# Reading a nanobody interface on a DUF2780 protein

The target is a DUF2780 domain-containing protein from Steroidobacteraceae, possibly one domain of a longer chain. The binder is a nanobody, and both chains are numbered sequentially, without an antibody numbering scheme.

Target sequence: MSRVPSKHIRGVQLVMLLALLACSITQEDALAATPGQNAVAYLQNQFGLTDVQARGAIGALLVYAREQLPQPQFNQLAARIPNADTIMQAVKLQGVVTRPLDDLSDYEESLASLGIGQPLAAQIAPAVVQFLGEAGFDEEQAILAGILR

Starting binder: QVQLQESGGGLVQPGSSLRLSCAASGFTFSKSPMHWVRQAPGKGPEWVSIIFSKGGYTNYATSVKGRFSISRDNPSKTLYLQMNSLRPEDSAVYYCARTQKLGLLDDYGLNSIDYRGQGTQVTVSS

The site combines a target loop around Q37, a helix end around E134, and hydrophobic residues including I81, F131 and L132. The binder meets it mainly through its CDR2 and CDR3 loops.

All structures and outcomes here come from computation, not measurement. Each candidate is built on and compared with the template, the best design so far.

## 1. D to N at position 107

In CDR3, binder D107 hydrogen-bonds to the backbone of target Q37. With N in place, the candidate is predicted to outperform the starting template, and the edit is kept. The backbone bond persists, so the gain may come from removing a negative charge near target D29.

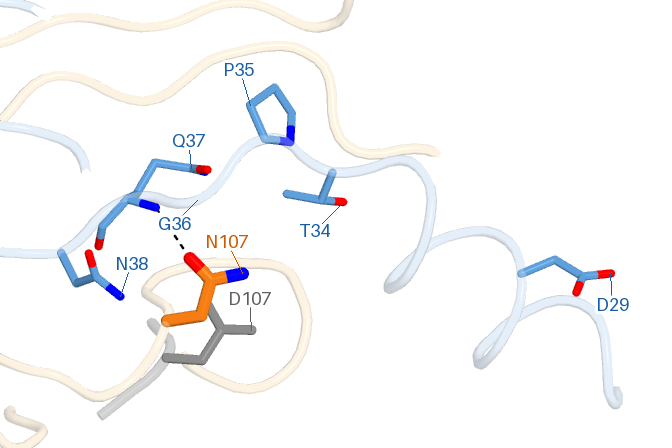
D to N at position 107, with the old side chain gray, the new one orange, and target residues including D29 and Q37 blue. Dashes in these pictures mark polar contacts in a single prediction; some don't hold up in repeat predictions, and the text doesn't count them.

## 2. P to I at position 33

Binder P33, in CDR1, only grazes target E134 and A135. Introducing I is expected to weaken binding, so the template stands. I33 packs against target A135, while binder K54 gains a bond to the target G133 backbone and binder Y108 loses its backbone bond to target Q37. The extra bulk may shift how the binder sits.

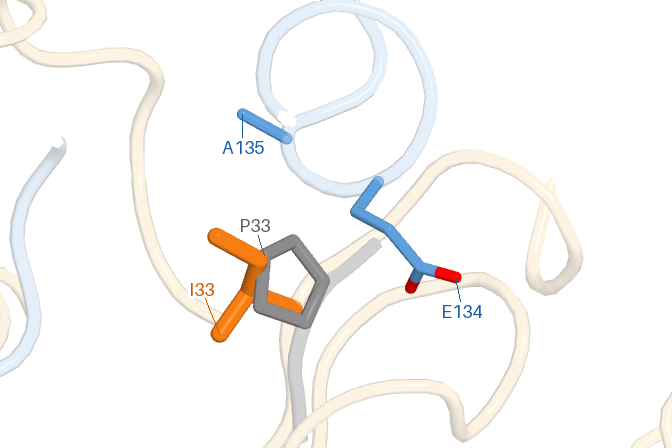
P to I at position 33, beside target E134 and A135.

## 3. K to T at position 31 and Y to F at position 57

Binder K31, in CDR1, forms a salt bridge with target D138. Binder Y57, in CDR2, rests on target Y42 and hydrogen-bonds to N45. Checked in silico, the pair looks like an upgrade, and both edits carry forward.

T31 lightly brushes target A135, G136 and D138, while F57 packs against target A41, Y42, N45 and F131. Losing the hydroxyl may let the ring settle into this largely nonpolar patch, although neither edit can be credited alone.

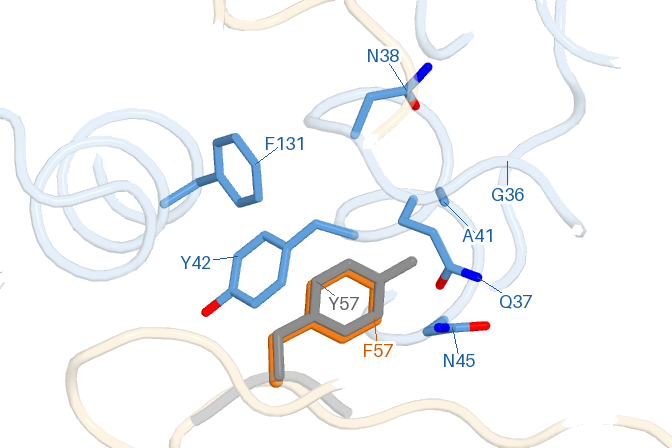
Y to F at position 57, among target A41, Y42, N45 and F131.

## 4. Y to E at position 108

Binder Y108, in CDR3, lies against target Q37, and their backbones hydrogen-bond. With E in place, the candidate is predicted to fall far below the template and is set aside. No reliable bound arrangement emerges. Plausibly, a carboxylate cannot replace the ring's packing and is costly to bury.

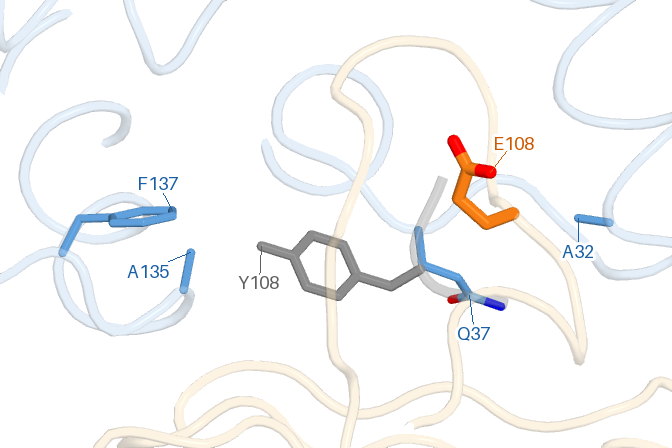
Y to E at position 108, overlaid on the template's pose near target A32, Q37, A135 and F137.

## 5. F to Y at position 52

Binder F52, in CDR2, contacts target Q37, F131 and E134. Adding a hydroxyl is expected to make binding much weaker, so F stays. Y52 bonds to the target Q37 backbone, but binder Y108 loses its own backbone bond there, and binder F57 leaves target A41. The new polar group seems to be accommodated at its neighbours' expense.

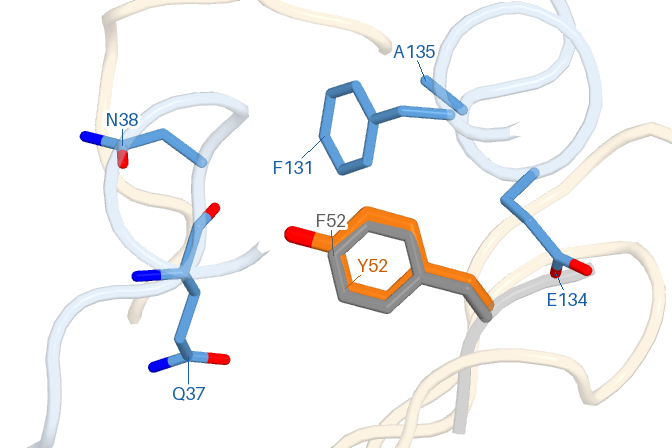
F to Y at position 52, with target Q37, F131, E134 and A135.

## 6. L to I at position 104

Binder L104, in CDR3, makes backbone-to-backbone bonds with target A39 and R80 and packs against R80, I81, F131 and L132. In the models, I looks like an improvement, and it joins the template. It keeps the backbone bonds and trades packing on target R80 for A39 and F137. Branching nearer the backbone probably suits the shape of this hydrophobic pocket.

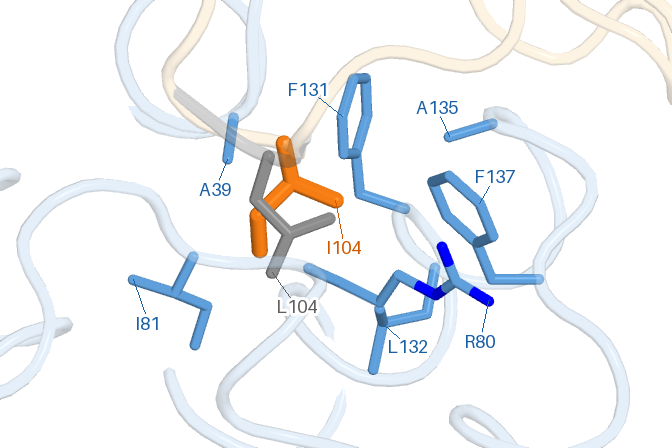
L to I at position 104, among target A39, I81, F131, L132 and F137.

## 7. G to K at position 55

The backbone of binder G55, in CDR2, hydrogen-bonds to target E134. With K in place, the candidate is predicted to underperform the template badly, and G is retained. The bond survives, though binder F57 loses contact with target N45. That hardly explains so large a drop; the turn may need backbone angles that glycine adopts most easily.

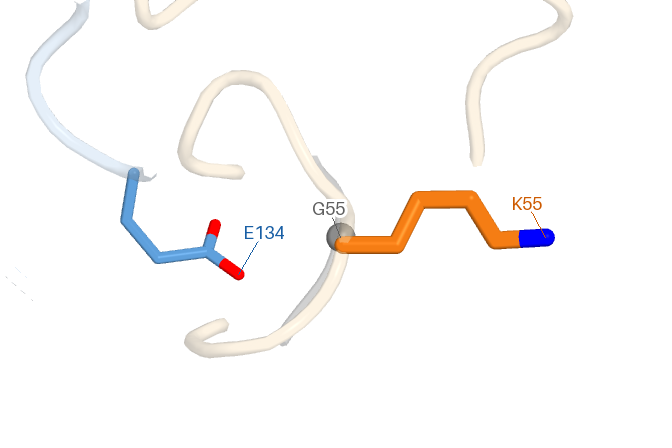
G to K at position 55, beside target E134.

## 8. L to P at position 102

Binder L102, in CDR3, makes only glancing contact with target F137. Introducing P is expected to weaken binding greatly, and the edit is dropped. Its backbone bonds to target R80, and other contacts appear, but binder K54, F57 and I104 lose packing on target G133, F131 and A39, respectively. Proline's rigid ring may distort the loop and unsettle the wider interface.

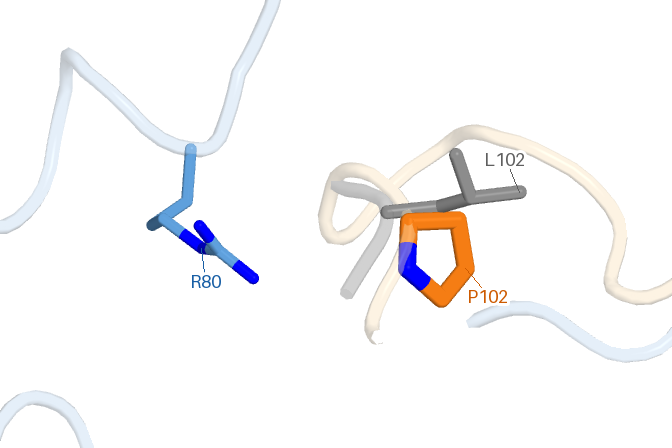
L to P at position 102, beside target R80.

## 9. N to I at position 111

Binder N111, in CDR3, rests against target A32. By computation, I looks like a severe downgrade, so N remains. The candidate has no dependable pose from which to read contacts. A branched, nonpolar side chain may disturb the loop's shape.

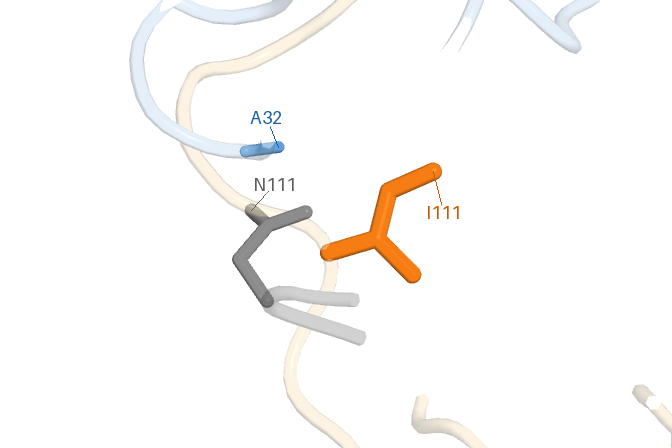
N to I at position 111, overlaid on the template's pose beside target A32.

## 10. N to R at position 107

In the current template, binder N107 touches and hydrogen-bonds to target D29 and also bonds to the Q37 backbone. With R in place, the candidate is predicted to trail the template by a wide margin and is discarded. Its placement on the target is uncertain. Although R complements the charge of target D29, it is probably too long for a space that suits a compact amide.

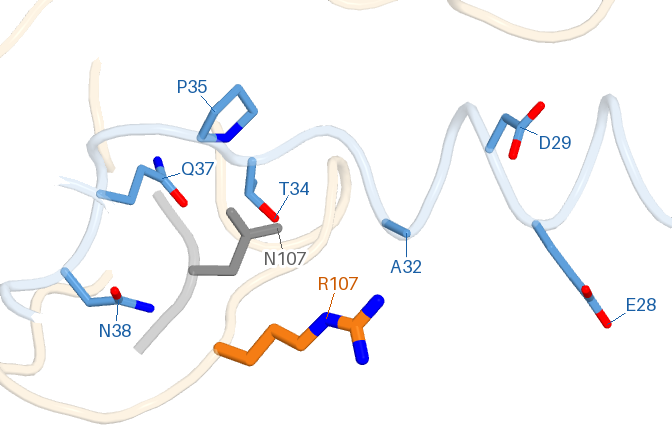
N to R at position 107, with target E28, D29 and Q37.

## 11. I to L at position 104 and L to F at position 105

In CDR3, binder I104 fills the pocket around target F131, while binder L105 touches target I81 and bonds through its backbone to N38. Together, the edits are expected to make binding much weaker, and neither is kept.

The backbone bonds hold, but L104 lacks the contact with target F137, and F105 moves from target I81 to V40, I58 and I87. Candidate 6 suggests that the return to L costs something. The larger ring may add strain, but its share is unresolved.

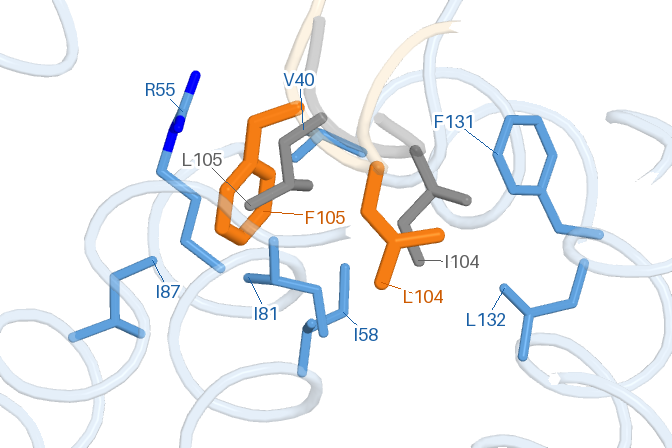
I to L at position 104 and L to F at position 105, among target V40, I58, I81, I87 and F131.

## 12. K to L at position 101

Binder K101, in CDR3, has no persistent target contact in the template. Checked in silico, L looks like a major downgrade, so K stays. L101 reaches target F137, while binder F57 loses target F131. These changes explain little of the size of the loss; lysine may help indirectly by supporting the loop's conformation.

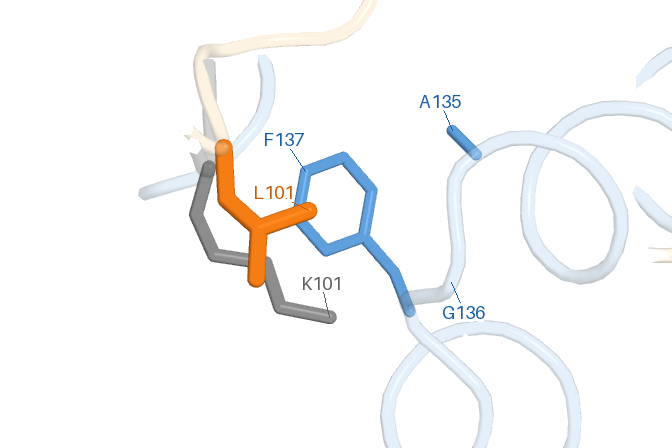
K to L at position 101, near target A135, G136 and F137.

## 13. S to N at position 53

Binder S53, in CDR2, hydrogen-bonds to the backbone of target G133 and E134. With N in place, the candidate is predicted to fare far worse than the template, which is retained. N53 still bonds to target E134 but no longer to G133, and binder K54 loses its salt bridge to target D138. Serine's short hydroxyl probably caps this helix end at a spacing the amide cannot match.

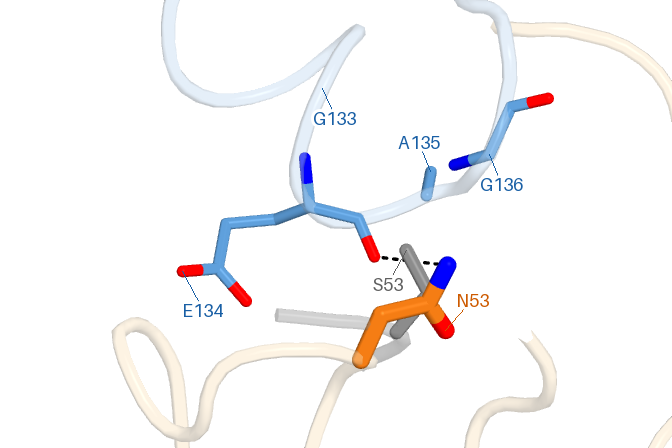
S to N at position 53, against target G133, E134, A135 and G136.

## 14. K to F at position 54 and N to D at position 107

Binder K54, in CDR2, lies against target G133 and E134 and pairs with D138, while binder N107 engages target D29 and Q37. Making both edits is expected to weaken binding, so the template stands.

F54 preserves the packing without the salt bridge, and D107 keeps its bond to target Q37 but loses D29. Both edits plausibly suit this acidic surface less well, though only position 107 has separate evidence, from candidate 1.

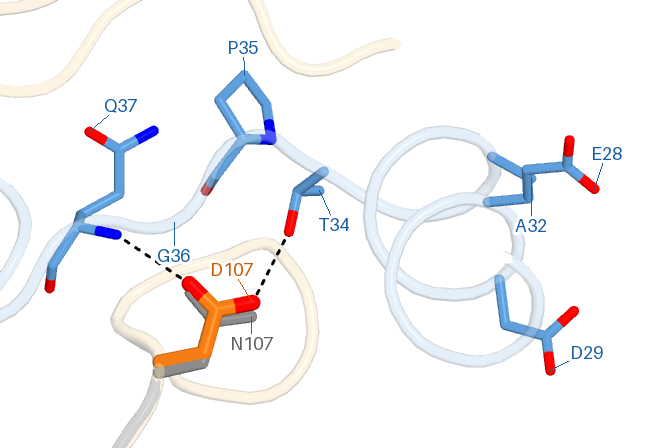
N to D at position 107, with target E28, D29 and Q37.

## 15. D to N at position 106

Binder D106, in CDR3, leans on target P82. In the models, N looks like a wash, and D is retained. N106 only skims target E28, Q37, N38 and P82, suggesting that the charge here contributes little overall.

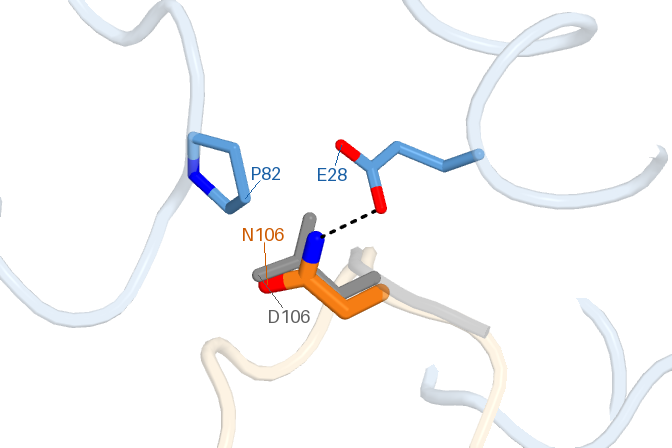
D to N at position 106, near target E28 and P82.

## 16. P to A at position 33

Binder P33 sits at the fringe of target E134 and A135. With A in place, the candidate is predicted to roughly match the template, which stays unchanged. A33 makes no lasting target contact. Taken with candidate 2, this suggests that small size matters more here than added packing.

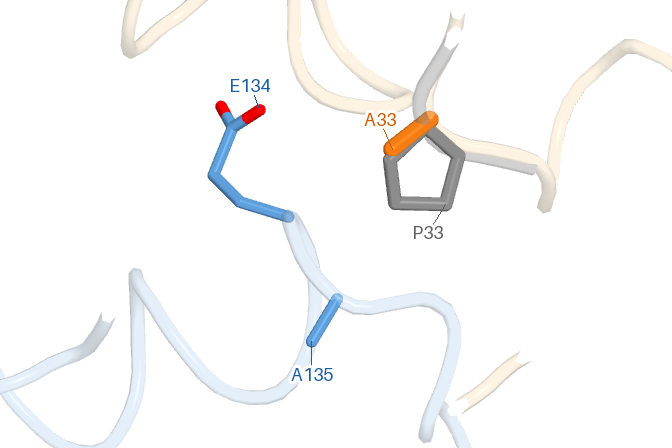
P to A at position 33, beside target E134 and A135.

## What the target wants from a binder

The best design is candidate 6, which carries T31, F57, I104 and N107. It is predicted to be far better than the start, and its interface is modelled with confidence.

Final binder: QVQLQESGGGLVQPGSSLRLSCAASGFTFSTSPMHWVRQAPGKGPEWVSIIFSKGGFTNYATSVKGRFSISRDNPSKTLYLQMNSLRPEDSAVYYCARTQKLGILDNYGLNSIDYRGQGTQVTVSS

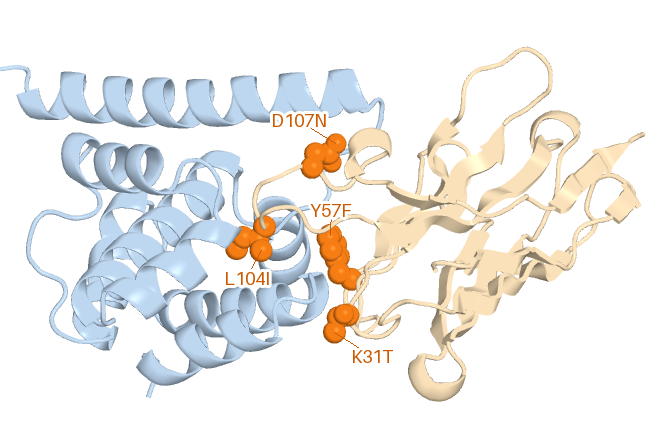
The final complex, with the target pale blue, the binder pale orange, and side chains that differ from the start shown as orange spheres.

In CDR3, the predictions favor aliphatic side chains for the hydrophobic pocket: I at binder position 104, with L beside it at 105. They also favor a neutral amide at 107 facing target D29, aromatic Y at 108 against target Q37, and N over I at 111.

In CDR2, they favor F over Y at binder position 52, small polar S at 53 and G at 55, all around the target's helix end. K at 54, pairing with target D138, and F at 57 belong to the preferred design, though their evidence comes from paired edits.

Binder positions 33 and 106 tolerate A and N, respectively. The predictions discourage bulk at 33, 53 and 55, either charge at 107, an acid at 108, and replacing K101 with L or L102 with P, even though those residues scarcely meet the target. On this surface, a new hydrogen bond or hydrophobic contact appears to be worth little if it displaces the interactions around it.